# Designing a nanobody against a MaoC domain protein dehydratase

Target, a MaoC domain protein dehydratase from Actinomycetes (possibly one domain of it): MSDWWEQAVGRSATLERTFTAEDLAEYRSLSGDTTEDPAGGESVPEPLIAGLFSTLLGTDLPGNGTMYLKQEMRFLGRAKPGETVRAEVTVTAVRPEKALVDLDTVAKVGDRVVCEGKALVMAPQYGHR

Starting nanobody, numbered sequentially along the chain: QVQLVETGGGSVQAGDSLTLSCAASERISDLFSIGWYRQVPGKEREPVAALYIIDGRTNYADSVEGRFTISRDNAKNTMYLRMSSLKPEDTAVYYCAAERITDSFGLEPYWGQGTQVTVSS

Folding the sequences together gives this model.
């Protein structure tokens, strides 16, 4: 059995999502968020973009069993309905004795950065070293 | 600043049980981990038991597994080390410890002042 911790740094995972106008309307209806943007809600809400990182961390890298400890995000641009958002998480460091994983997070539309940040998670499913 | 105060140390005979307590100045639920270390004079401080707050997982040193149990009482803001089947080699100063996640995504450790446990044959 290979040691997940020894191979972790530098691994990445990606997820692409194209949000539709219908997706934005459903999000606003379910969340109770009325249109606050004078441009009529033409931008993908930031929580939907942030959700791409949560999906990646919890399902792919480190994956199922991961527990969220701290996250930092800066939104540097907007995504519109119909644009494809590509989210990527990359392991930058590990502290295996504490089951901790540090990751960079970035979301883009093409070459345009929408969101960047960092995440700290605990991946106890791979054991404490 | 997290302040930790140990109590419950003392002298006992081999085979006896003893419970150490550690009162914390902040909510234990706000910490990353709590734990116990011990030190014999002339040796390095060694880990004994750890409890990770978010998932409740515990880890024990091989030399104490099956005999010692770490636990907590969030309402009293206190952690415990229940030690059973004590042996002379368990004689040490026991330190309560905790870790907090910092704003820079690091871990900041905190230590108690220690309590002596002496186990006679």
């Amino acid at each position: 059995m290979s040691d997940w911790w020894e191979q972790a740094v530098g691994r990445s995972a990606t997820l692409e999502r194209t949000f539709t106008a219908e997706d934005l309307a459903e999000y606003r209806s379910l969340s109770g968020d009325t249109t606050e943007d004078p441009a009529g809600g033409e931008s993908v809400p930031e929580p939907l973009i942030a959700g791409l990182f949560s999906t990646l961390l919890g399902t792919d890298l480190p994956g199922n069993g991961t527990m969220y400890l701290k996250q930092e995000m800066r939104f540097l641009g907007r995504a519109k309905p119909g644009e494809t958002v590509r989210a990527e998480v990359t392991v930058t460091a590990v502290r295996p004795e504490k089951a901790l994983v540090d990751l960079d997070t970035v979301a883009k539309v093409g070459d345009r950065v929408v969101c960047e940040g960092k995440a700290l998670v605990m991946a106890p499913q791979y054991g404490h070293r | 600043q997290v302040q930790l105060v140990e109590t419950g140390g003392g002298s006992v005979q081999a085979g006896d049980s003893l419970t150490l307590s550690c009162a914390a100045s902040e909510r234990i639920s706000d910490l990353f981990s709590i734990g116990w270390y011990r030190q014999v004079p002339g040796k390095e401080r060694e880990p004994v038991a750890a409890l990770y707050i978010i998932d409740g997982r515990t880890n024990y040193a091989d030399s104490v597994e099956g005999r010692f149990t770490i636990s907590r009482d969030n309402a009293k803001n206190t952690m415990y080390l229940r030690m059973s089947s004590l042996k002379p080699e368990d004689t040490a100063v026991y330190y309560c410890a905790a870790e907090r996640i910092t704003d820079s995504f690091g871990l900041e450790p905190y230590w108690g002042q220690g309590t002596q446990v002496t186990v006679s044959s």

All structures and binding changes described here are computed predictions, not experimental observations.

## Round 1: F105E

The binder's Phe105, in CDR3, lies against target strand residues Lys70, Gln71, Glu72, Lys118, Ala119 and Leu120, and its backbone forms a hydrogen bond with the target's Arg95. With glutamate in its place, predicted binding is far weaker, and no reliable bound arrangement emerges. Two nearby lysines might seem to invite an acid, but the ring probably serves to cover Leu120 and the nonpolar stems of the charged side chains. Glutamate does this poorly and could also repel Glu72.

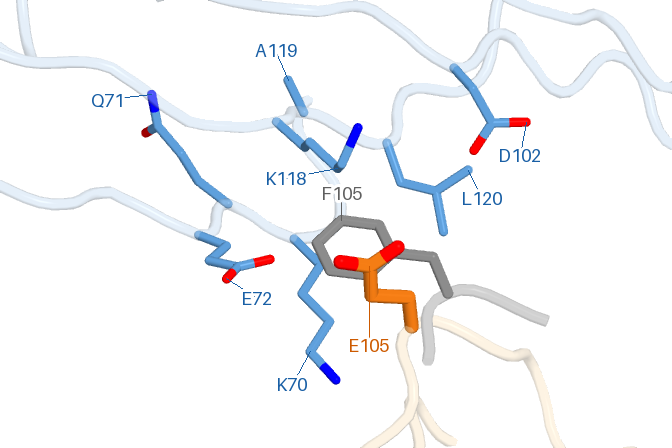
F105E among target residues including Lys70, Glu72, Lys118 and Leu120, with the old side chain gray, the new one orange and the target's residues blue. Dashes in these pictures mark polar contacts in a single prediction; the text goes by what most predictions agree on, which may be fewer bonds.

## Round 2: F32Y+T102Y+L107V

The binder's Phe32, in CDR1, contacts the target's Leu69, Lys98 and Leu100. In CDR3, Leu107 shares the last two partners, while Thr102 grazes the target's Lys70. The variant is greatly inferior by the score and has no dependable placement. An added hydroxyl and a shortened side chain could both disturb packing around Leu100, although the bulk of Tyr102 may also contribute.

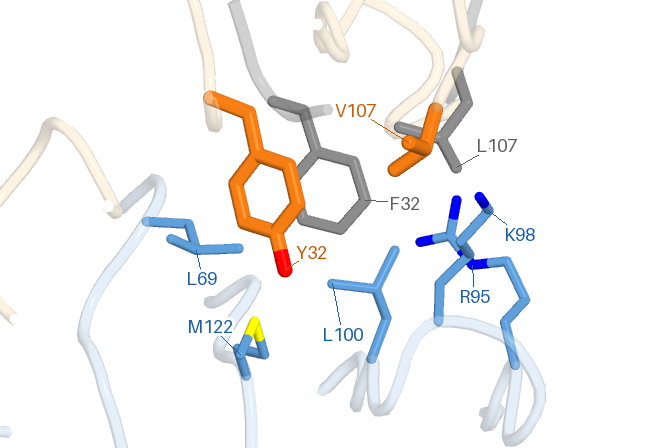
F32Y and L107V beside the target's Leu69, Lys98 and Leu100.

## Round 3: Y52F+D55L+T102L+F105K

In the binder's CDR2, Tyr52 rests on the target's Met122 and His128, and Asp55 on Met67. Both change, along with Thr102 at the edge of the interface and the extensively packed Phe105. Predicted affinity decreases sharply, leaving the binder's position uncertain. Lysine at 105 would bring positive charge near the target's Lys70 and Lys118, a plausible cause that cannot be separated from the other changes.

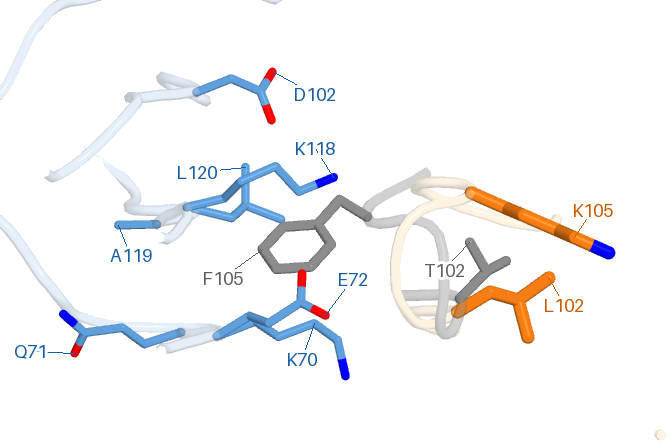
F105K and T102L, overlaid on the earlier pose, with the target's Lys70, Glu72 and Lys118.

## Round 4: Y52L+T102Q+F105D

Leucine replaces the binder's ring against Met122 and His128, glutamine replaces the threonine near Lys70, and aspartate replaces the ring against Leu120 and its neighbors. The predicted effect is strongly negative, with no convincing complex. Aspartate offers even less nonpolar surface than the glutamate of round 1, so it may be enough to explain the loss.

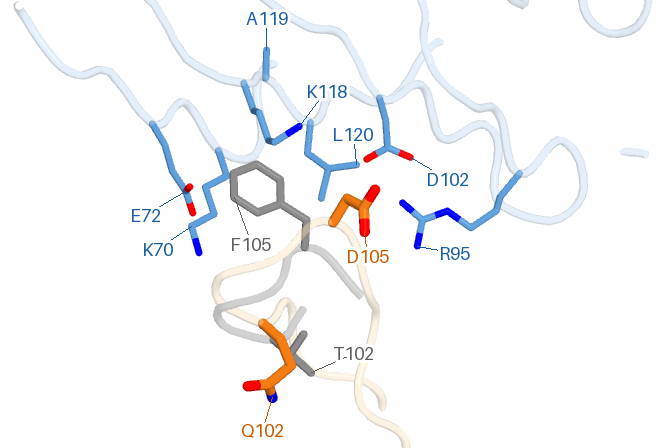
F105D and T102Q near the target's Lys70, Glu72, Lys118 and Leu120.

## Round 5: I53V

The binder's Ile53, in CDR2, has no persistent contact with the target. Shortening it by one carbon is computed to be favorable, and I53V becomes the running best. Val53 also stays clear of the target, but the binder's Ile101 gains a contact with Lys70. A small adjustment of the loops could be responsible, though the contacts do not show how.

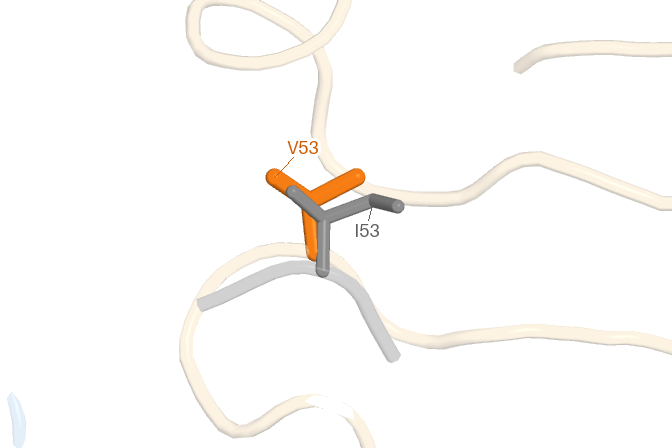
I53V, with no target residue close enough to be drawn.

## Round 6: Y52W+R57F+D103A+F105H

In the running best, Tyr52 and Arg57 both contact the target's His128, with Arg57 also forming a hydrogen bond to it. Asp103 lightly touches the target's Lys70, beside the patch covered by Phe105. After all four substitutions, predicted binding is much weaker and the docking is unreliable. Histidine keeps a ring at 105, but a smaller and more polar one. Losing the arginine's hydrogen bond or the acid near Lys70 could add to the cost.

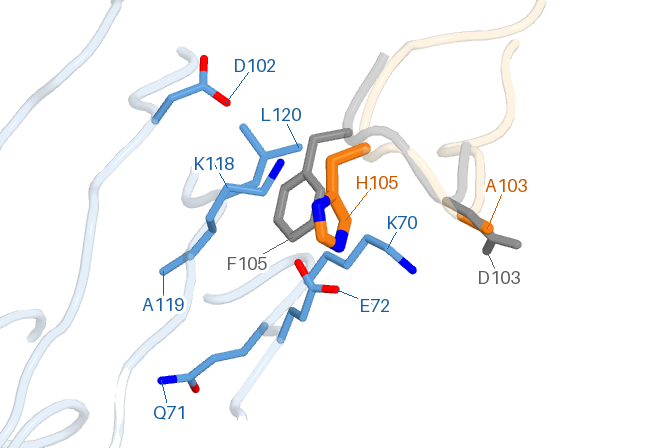
F105H and D103A, overlaid on the earlier pose, near the target's Lys70, Lys118 and Leu120.

## Round 7: Y52F+I101K+F105Y+L107I

The binder's Ile101 sits against the target's Leu69, Lys70 and Leu120. It becomes lysine, while Tyr52 (on Met122 and His128), Phe105 (on the strands) and Leu107 (on Lys98 and Leu100) change conservatively. This combination is computed to be highly unfavorable and yields no trustworthy pose. A positive charge against two leucines and a lysine is an obvious suspect, so the result says little about tyrosine alone at 105.

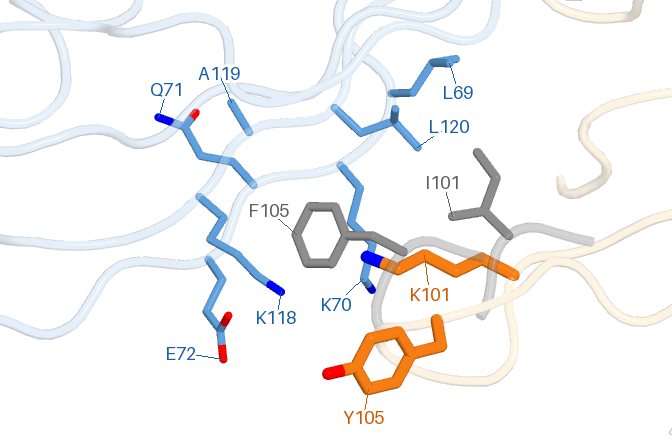
F105Y and I101K, overlaid on the earlier pose, with the target's Leu69, Lys70 and Leu120.

## Round 8: F32H+E99N+I101V+F105W

The binder's Glu99, in CDR3, forms a salt bridge with Lys98 on a target helix. It changes together with Phe32 and Ile101, which share the target's Leu69, and Phe105, which shares Leu120 with Ile101. Predicted affinity decreases steeply, and no binding mode is well supported. Asparagine cannot keep the charge pair, valine has less reach, histidine adds polarity, and tryptophan may be too large. Any of these could matter.

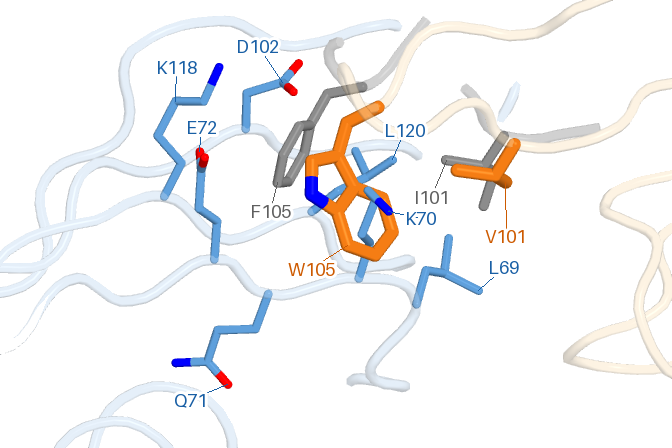
F105W and I101V, overlaid on the earlier pose, against the target's Leu69, Lys70 and Leu120.

## Round 9: F32H+R57Q+I101T+L107M

These substitutions affect the binder's Arg57, which contacts His128, and Phe32, Ile101 and Leu107, which together cover the target's Leu69, Leu100 and Leu120. The design is far inferior to the running best by the score, and its placement is unresolved. Retaining Phe105 is evidently not sufficient. Histidine and threonine probably make poor partners for the leucines, although neither is tested alone.

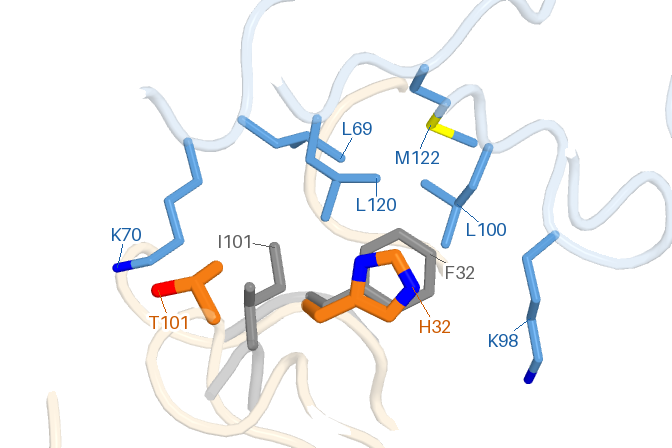
F32H and I101T, overlaid on the earlier pose, facing the target's Leu69, Leu100 and Leu120.

## Round 10: F32Y+T102S+F105D+G106H

The binder's Gly106 just brushes the target's Arg95. It becomes histidine, alongside changes to Thr102 near Lys70 and to the rings of Phe32 and Phe105, which lie on Leu69 and Leu120, respectively, among other residues. The predicted effect is heavily negative, again without a credible complex. An acid at 105 is the likeliest cause and obscures any effect of His106.

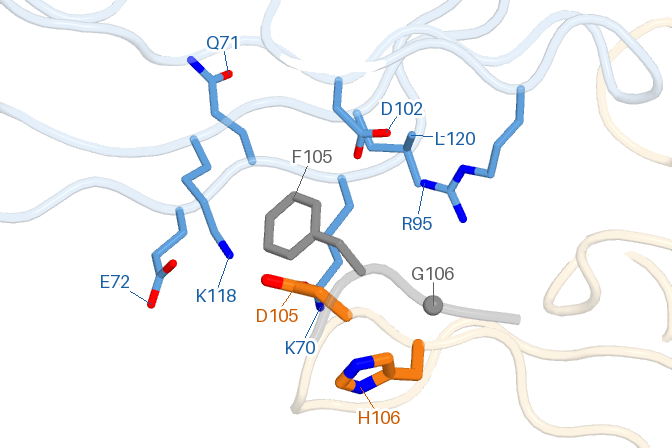
F105D and G106H, overlaid on the earlier pose, near the target's Glu72, Arg95 and Leu120.

## Round 11: G106W

Here the binder's Gly106, with its marginal contact to Arg95, changes alone. Predicted binding is much weaker. Trp106 still only skims Arg95, while the binder shifts: Arg57 loses its packing and hydrogen bond with the target's His128, and Ile101 loses Lys70. The large ring seems to displace the binder without earning useful contacts of its own.

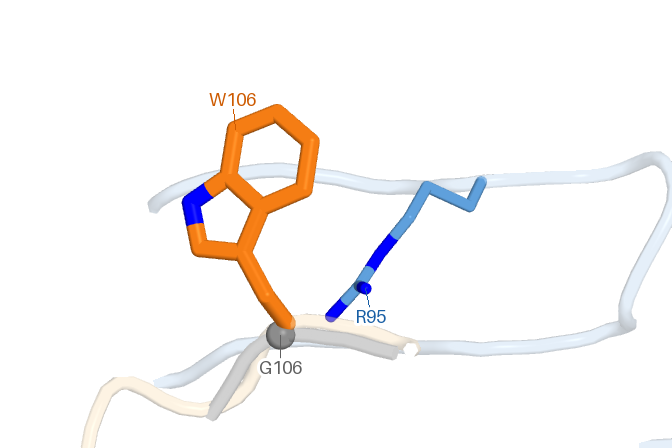
G106W next to the target's Arg95.

## Round 12: L31F+Y52F+G106E

The binder's Leu31, in CDR1, has no stable target contact, Tyr52 lies on Met122 and His128, and Gly106 borders Arg95. Predicted affinity is essentially unchanged, and the running best stands. Phe31 stays off the target, Phe52 keeps Met122 but loses His128, and Glu106 touches Arg95 only lightly. Ile101 loses Lys70. Gains and losses may cancel, but position 106 apparently can accept a side chain, and Y52F alone is unlikely to explain rounds 3 and 7.

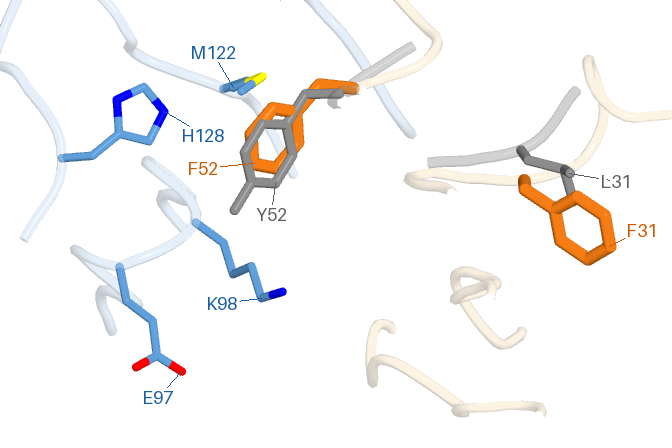
Y52F and L31F with the target's Glu97, Lys98, Met122 and His128.

## Round 13: L31F+S33T+R100E

None of the binder's Leu31 and Ser33, in CDR1, or Arg100, in CDR3, holds a lasting contact with the target. Predicted affinity increases, and all three substitutions join I53V in the running best. Thr33 now grazes the target's Lys98, Phe31 and Glu100 stay out of contact, and Ile101 loses Lys70. Exchanging a positive charge for a negative one may suit a surface bearing several lysines, but no single substitution can be credited.

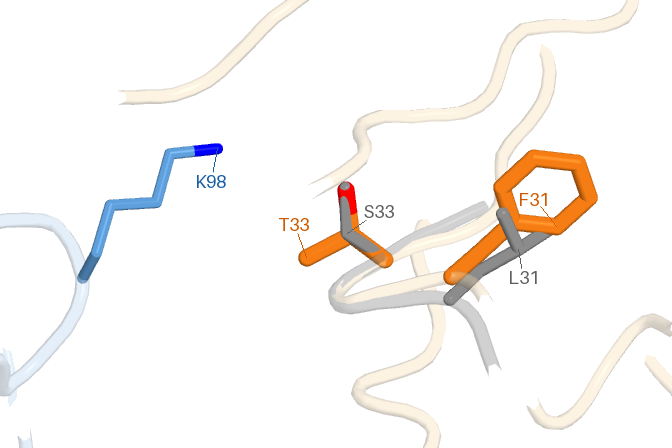
S33T and L31F with the target's Lys98.

## Round 14: G106Y

Tyrosine replaces the binder's Gly106, still at the fringe of the target's Arg95. The change is computed to be strongly unfavorable. The binder moves, and Tyr106 makes no more than a glancing contact with Arg95. Since tryptophan behaves similarly and glutamate is tolerated in combination, the problem is probably a bulky, rigid ring rather than the loss of glycine itself.

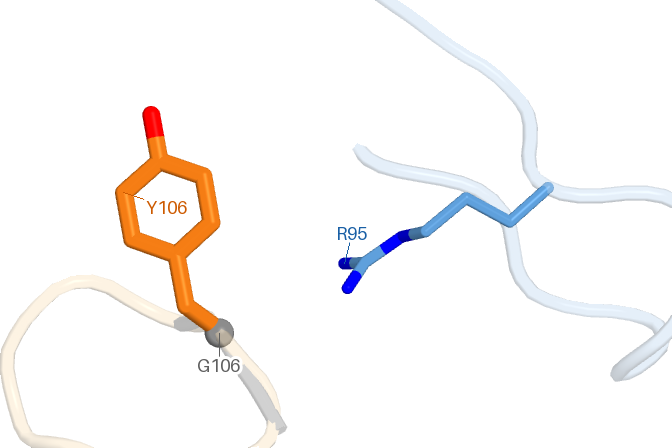
G106Y beside the target's Arg95.

## Round 15: T33M+I34V+G56D+G106Q

The binder's Thr33 and Gly106 lightly touch the target's Lys98 and Arg95, respectively, while Ile34 in CDR1 and Gly56 in CDR2 have no consistent contact. Predicted binding is stronger, and all four substitutions enter the running best. Met33 and Gln106 keep the same light contacts, and Val34 and Asp56 add none. Ile101 regains Lys70, while Leu107 loses Lys98. Flexible glutamine appears to fit where large rings do not, but the contacts leave the gain largely unexplained.

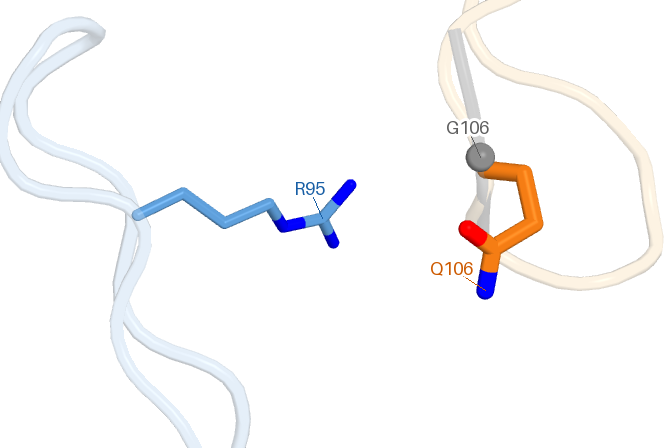
G106Q near the target's Arg95.

## Round 16: Y52N+T102Q+F105E

The binder's Tyr52 now contacts the target's Lys98 as well as Met122 and His128. Thr102 still skirts Lys70, and Phe105 retains its broad patch of strand residues. With all three replaced, the predicted effect is severely negative, and the complex is no longer well defined. Glutamate at 105 probably carries the same penalty as in round 1, perhaps compounded by losing the ring at 52.

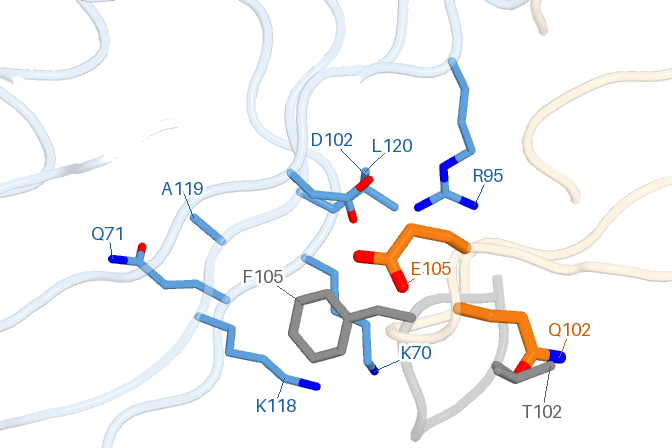
F105E and T102Q, overlaid on the earlier pose, with the target's Lys70, Lys118 and Leu120.

## The final design

The best design overall comes from round 15 and carries L31F+S33M+I34V+I53V+G56D+R100E+G106Q relative to the start. Its predicted binding is far stronger than that of the starting nanobody, although the modelled interface is only moderately certain.

Final sequence: QVQLVETGGGSVQAGDSLTLSCAASERISDFFMVGWYRQVPGKEREPVAALYVIDDRTNYADSVEGRFTISRDNAKNTMYLRMSSLKPEDTAVYYCAAEEITDSFQLEPYWGQGTQVTVSS

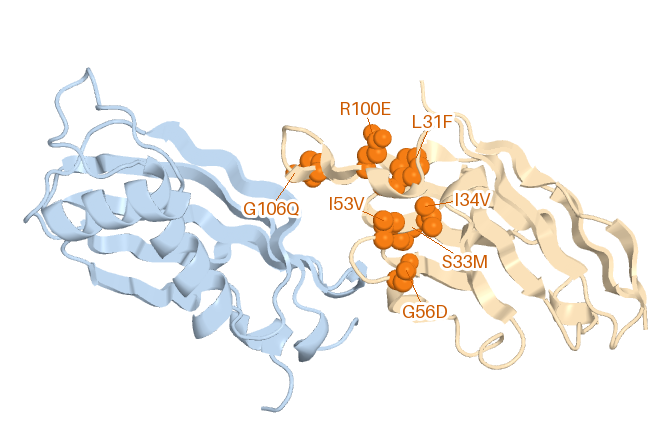
The final complex, with the target pale blue, the binder pale orange and the side chains that differ from the start shown as orange spheres.

## What the target wants from a binder

The predictions favor keeping phenylalanine at binder position 105, spread across the target's Lys70 to Glu72 and Lys118 to Leu120, with a backbone hydrogen bond to Arg95. Every variant replacing it fares far worse, though only glutamate is tested alone. Nonpolar side chains also appear preferred at Phe32, Ile101 and Leu107, which cover the target's three leucines at 69, 100 and 120. That evidence comes entirely from combined substitutions.

Around this core, the binder's acidic Glu99 and Asp103 form salt bridges with the target's Lys98 and Lys70 in the final model. An aromatic residue at 52 covers Met122, Ile54 and Asp55 rest on Met67, and Arg57 lies against Pro124.

The predictions argue against charge at 105, polar replacements in the nonpolar core and large rings at 106. They favor preserving the main contacts and varying residues that touch the target lightly or not at all, which is where every retained substitution lies.